The target was thioredoxin from Mycobacteriales.

Target sequence: MVEAAAATFDAELQSSVPVLVDLWAPWCGPCRAMAPNLEKLAQQRAGRLKIVKLNVDQAPSSAARFHVQGIPLLVLHRDGREIGRLAGAVPLAQLQNWVDGQLSEVDR

Starting minibinder sequence: MLTVELIEKEEFYYEYRFTDENGKVVRANALLEVEDEDGIEYSFMAYTEEDEDNPIEGEARAASEEEVLEIARRVVEEYLQ

All structures and changes in binding described here came from prediction, not from measurement.

## Candidate 1

Replacing F with Y at binder position 12 left predicted affinity about level. Both rings lay against the target's V90, P91 and Q94, and the hydroxyl of this loop tyrosine added a hydrogen bond to Q94 without evident benefit. The starting design remained the running best.

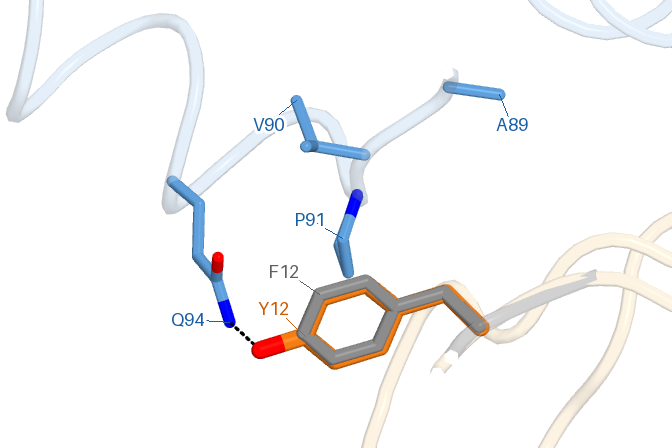
F to Y at position 12 beside target A89, V90, P91 and Q94, with the old side chain gray, the new one orange and the target's residues blue. These views use one predicted model apiece and draw its polar contacts as dashes; the text follows the consensus of the predictions, so the two can differ.

## Candidate 2

Three replacements came together: E to V at position 15, Y to W at 47 and E to R at 52. Predicted affinity fell sharply. Beforehand, the binder's E15 had grazed target G29 and P30, Y47 had rested on target R32, and E52 had formed a salt bridge and a backbone hydrogen bond with that arginine. The variant could not be placed reliably, and no single replacement could be blamed.

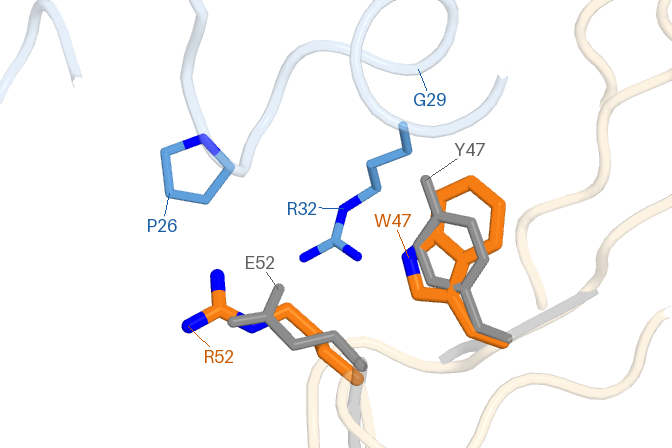
E to R at position 52 and Y to W at 47, overlaid on the earlier pose, with target P26, G29 and R32.

## Candidate 3

F to E at position 12, E to D at 15 and R to E at 27 were together predicted to be severely damaging. No dependable pose emerged. The set removed the ring covering target V90 and P91 and the arginine that hydrogen-bonded to the backbone of target W27, either of which could have mattered, as could the shorter acid at 15.

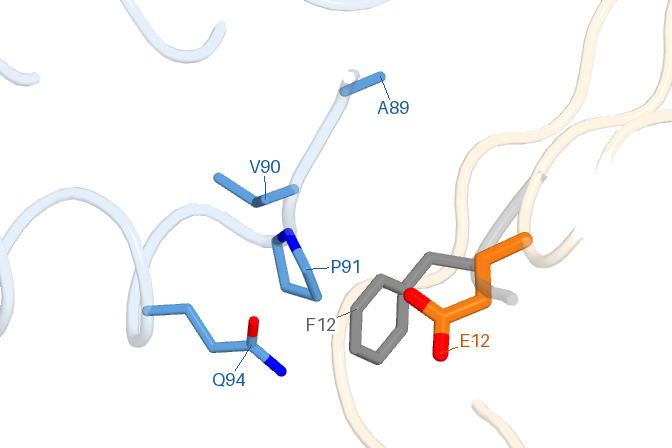
F to E at position 12, with target A89, V90, P91 and Q94.

## Candidate 4

L to I at position 31 was predicted to diminish binding greatly. From the binder's third strand, leucine had nestled against target A33, A89 and V90, whereas the isoleucine variant had no trustworthy placement. The two are equally large and nonpolar, so shape probably mattered.

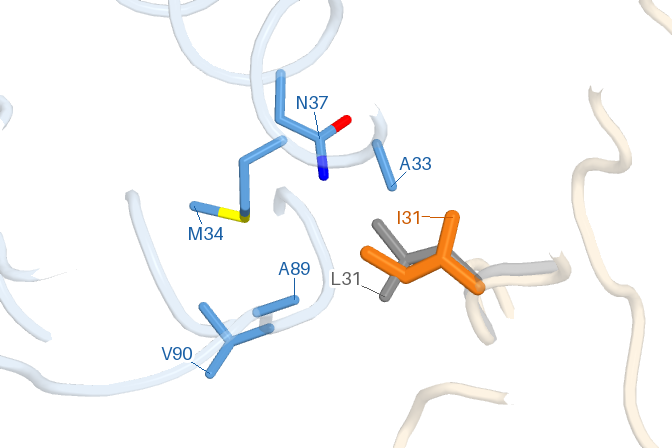
L to I at position 31, with target A33, M34, N37, A89 and V90.

## Candidate 5

With L to M at position 31, predicted affinity fell, though less steeply. The pose was again uncertain. Flexible, unbranched methionine may have fitted the target's small nonpolar patch less snugly than leucine.

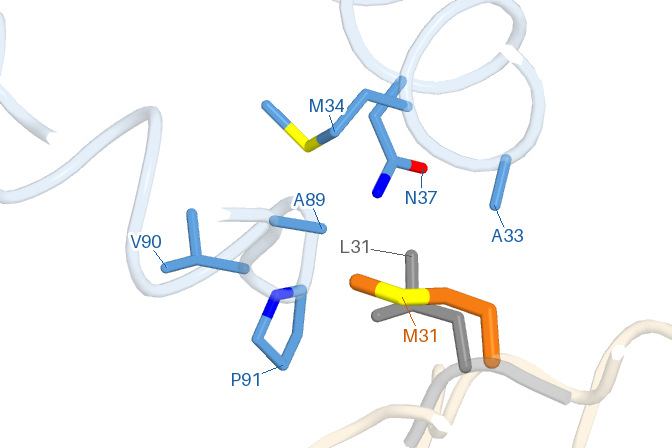
L to M at position 31, with target A33, M34, N37, A89, V90 and P91.

## Candidate 6

E to R at position 8 was predicted to boost binding. Glutamate, in the binder's first strand, had only brushed target P30, while arginine lay against it, perhaps through its longer reach. Elsewhere, binder N29 gained a hydrogen bond to the backbone of target G29, and binder E52 lost both its links to target R32. This became the running best.

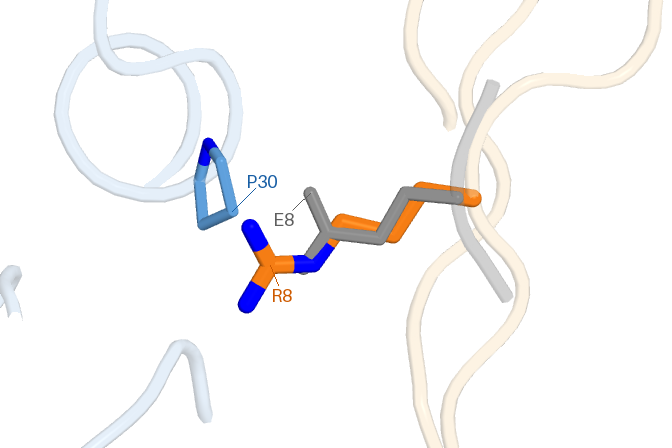
E to R at position 8, with target P30.

## Candidate 7

Y to W at position 47, E to Y at 49 and E to R at 57 were jointly predicted to be tolerated, without gain. Tryptophan extended the contact at 47 from target R32 to G29. Position 49 lost its faint touch on target P26 and W27, and 57 stayed at the fringe of target P36. Binder E52 recovered its backbone bond to R32, while binder M45 left P36. The set was not kept.

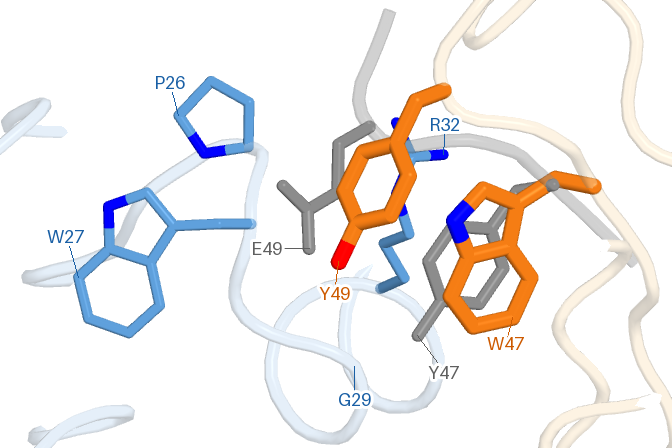
Y to W at position 47 and E to Y at 49, with target P26, W27, G29 and R32.

## Candidate 8

E to Y at position 52 made little difference by the score and was not kept. This loop glutamate had no lasting target contact in the running best. Tyrosine settled against target P26 and R32 and made a backbone hydrogen bond to R32, but binder N29 lost its bond to target G29, possibly offsetting the gain.

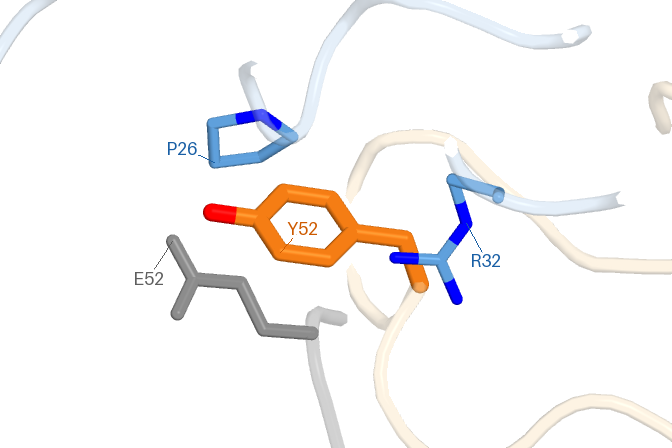
E to Y at position 52, with target P26 and R32.

## Candidate 9

E to K at position 57 was inferior by the score. Both side chains only skimmed target P36, so the local contact did not explain it. Binder E52 regained its links to target R32, but binder N29 lost its bond to target G29 and binder L31 lost touch with target V90, suggesting an indirect cost.

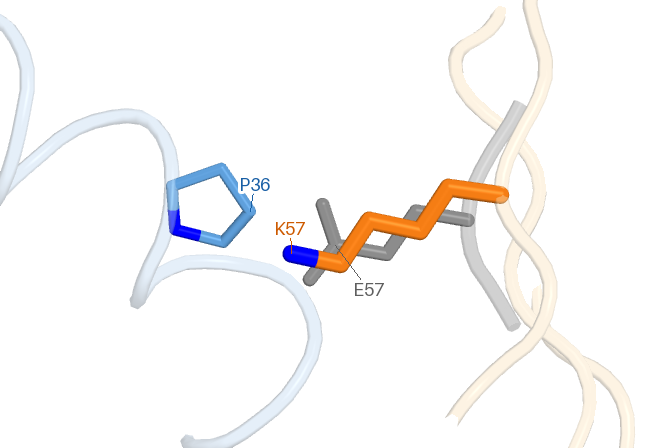
E to K at position 57, with target P36.

## Candidate 10

Predicted affinity dropped steeply with E to A at position 59. Glutamate, in the binder's fifth strand, had formed a salt bridge with target K40, which small, uncharged alanine could not replace. Binder R27 and N29 also lost their hydrogen bonds to the target backbone, although E52 rejoined target R32. The harm may therefore have extended beyond the charge pair.

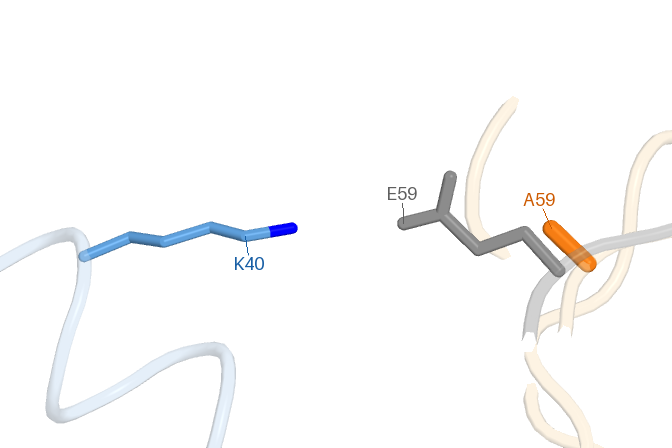
E to A at position 59, with target K40.

## Candidate 11

Y to D at position 47 was predicted to be damaging. Aspartate traded the ring's packing against target R32 for a salt bridge. Binder R27 ended up near that like-charged arginine, and both it and binder N29 lost their bonds to the target backbone. A broad ring seemed to suit this spot better than an opposite charge.

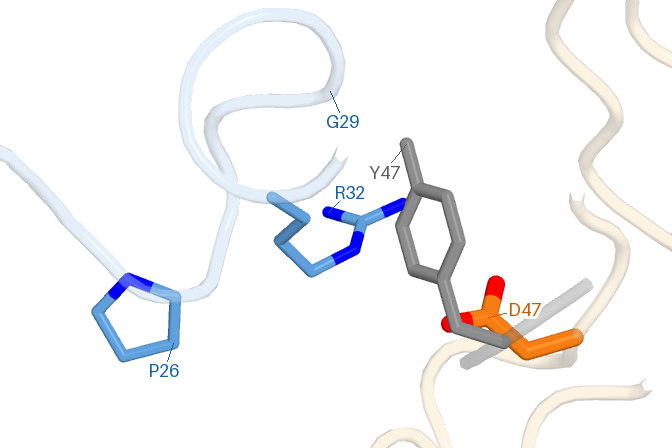
Y to D at position 47, with target P26, G29 and R32.

## Candidate 12

E to D at position 15, this time alone, was predicted to diminish binding drastically. Glutamate, in the binder's second strand, had made only glancing contact with target G29 and P30, yet shortening it by one carbon left no reliable pose. The contacts did not account for so large an effect.

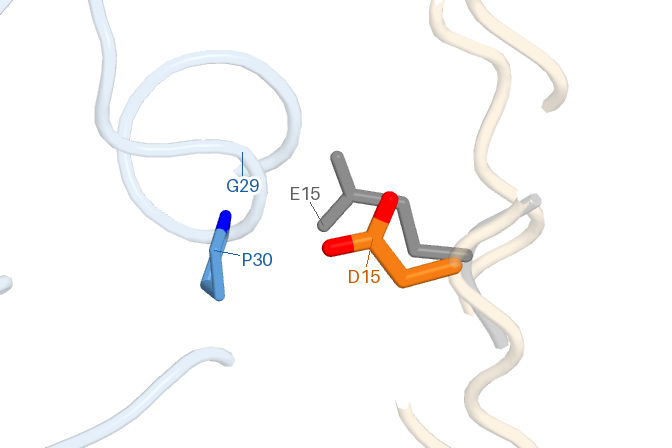
E to D at position 15, overlaid on the earlier pose, with target G29 and P30.

## Candidate 13

F to L at position 12 was far inferior by the score. Phenylalanine had covered target V90, P91 and Q94, but leucine scarcely reached A89 and P91. Binder R27 and N29 lost their bonds to the target backbone, while binder E57 moved against target P36. Since tyrosine had been tolerated, the site probably needed a flat aromatic face.

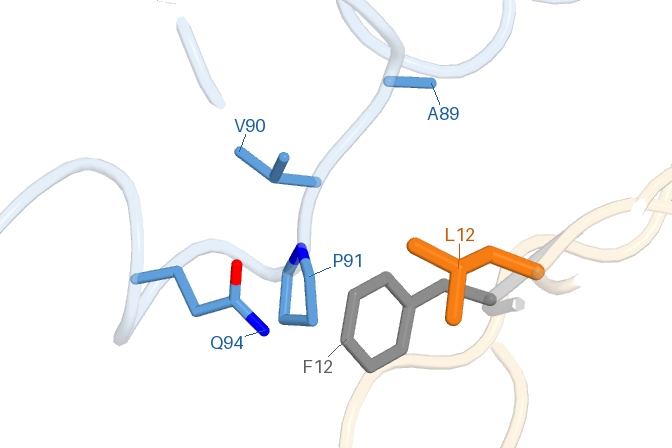
F to L at position 12, with target A89, V90, P91 and Q94.

## Candidate 14

Predicted affinity rose with E to Q at position 33. Both residues, in the binder's third strand, hydrogen-bonded to target N37 and the backbone of target L92, so the contacts alone did not explain the gain. A neutral amide may have been easier to bury against these uncharged partners. Carrying R8 and Q33, this became the running best.

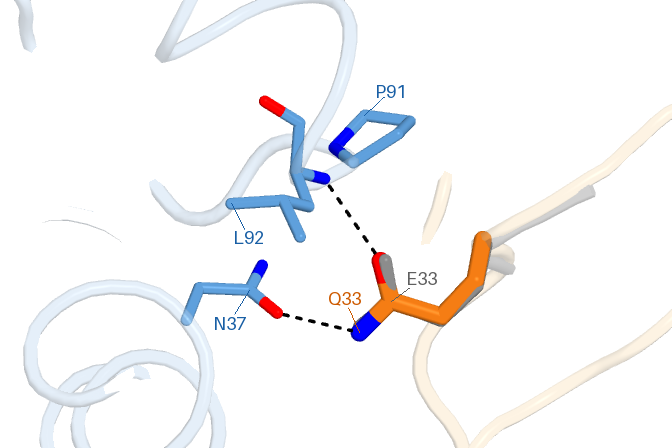
E to Q at position 33, with target N37, P91 and L92.

## Candidate 15

F to Y at position 12, tried on the new running best, was again predicted to be neutral. Tyrosine hydrogen-bonded to target Q94 and stayed against P91, but gave up phenylalanine's packing on V90 and Q94. Phenylalanine was retained.

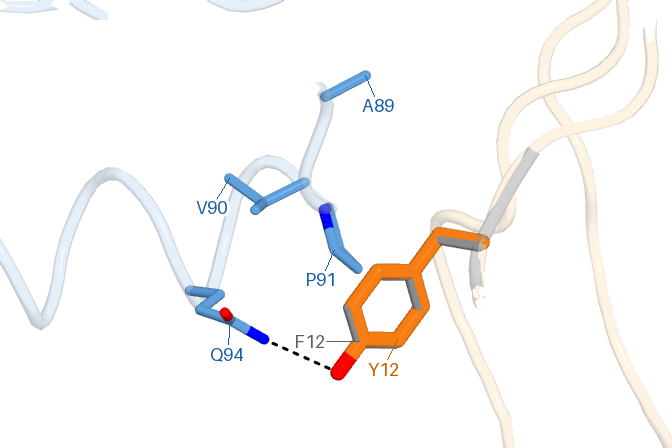
F to Y at position 12, with target A89, V90, P91 and Q94.

## Candidate 16

E to Y at position 52 left predicted affinity essentially unchanged once more. Where glutamate had held no steady contact, tyrosine met target P26 and R32 and made the backbone bond to R32. Binder N29 lost its bond to target G29, and binder E59 its salt bridge with target K40. The running best stood.

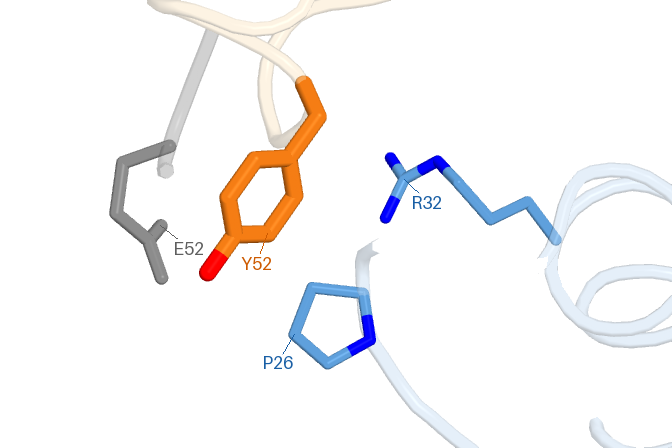
E to Y at position 52, with the old binder overlaid on the new pose, beside target P26 and R32.

## Candidate 17

E to L at position 15 was predicted to diminish binding. Leucine did not keep glutamate's light touch on target G29 and P30, and binder R27 lost its bond to the backbone of target W27. As aspartate had also fared badly, glutamate's length and charge may both have helped, perhaps by positioning neighbouring binder residues.

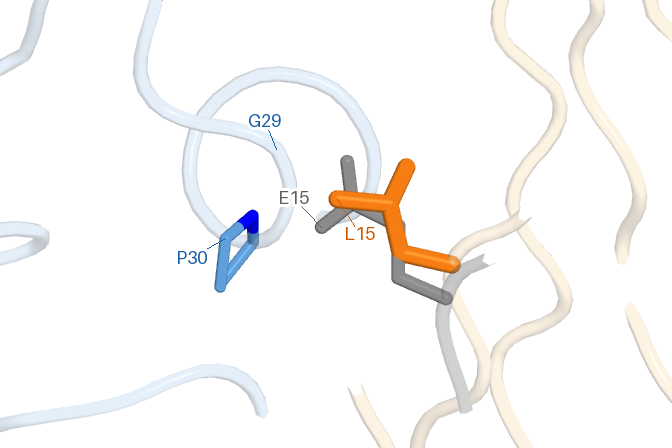
E to L at position 15, with target G29 and P30.

## Candidate 18

R to E at position 8, Y to W at 47 and E to R at 52 were together predicted to be advantageous. The restored E8 only brushed target P30, but W47 spread across target G29 as well as R32. Unlike the unengaged glutamate, binder R52 leaned on target P26 and made a backbone hydrogen bond to R32. Binder E59 lost its salt bridge with target K40.

All three were kept, though none could be credited individually. The same replacements at 47 and 52 had appeared in candidate 2, which cast suspicion on its V15, although that design also lacked Q33.

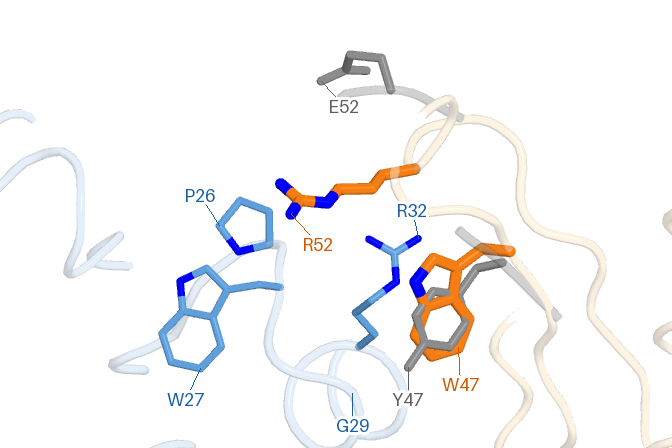
E to R at position 52 and Y to W at 47, with the old binder overlaid on the new pose, beside target P26, W27, G29 and R32.

## Final design

Candidate 18 was the overall best, far superior to the start by the score, and its interface was modelled with confidence. Its net replacements were E to Q at position 33, Y to W at 47 and E to R at 52.

Final sequence: MLTVELIEKEEFYYEYRFTDENGKVVRANALLQVEDEDGIEYSFMAWTEEDRDNPIEGEARAASEEEVLEIARRVVEEYLQ

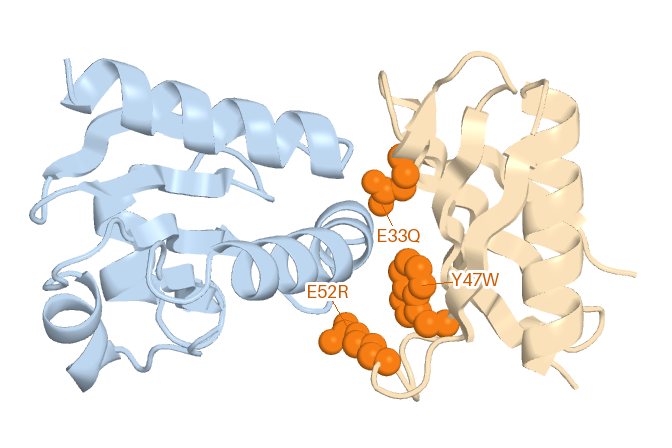
The whole final complex, with the target pale blue, the binder pale orange and side chains that differ from the start as orange spheres.

The predictions favored an aromatic ring at binder position 12, against target P91, and leucine at 31, against target A33, A89 and V90. At 33 they preferred a neutral amide bonding to target N37 and L92. Around target P26, G29 and R32, they favored a large ring at 47, with arginine at 52 in the best combination. Binder Y13, R27 and N29 supplied hydrogen bonds to the target backbone at W27 and G29, while binder L32 and M45 packed against target P91 and R32 respectively, though none of these was varied alone.

The predictions argued against leucine at 12, isoleucine or methionine at 31, aspartate at 47 and lysine at 57. They also favored keeping glutamate at 15 and 59, even though neither was a main contact in the final model.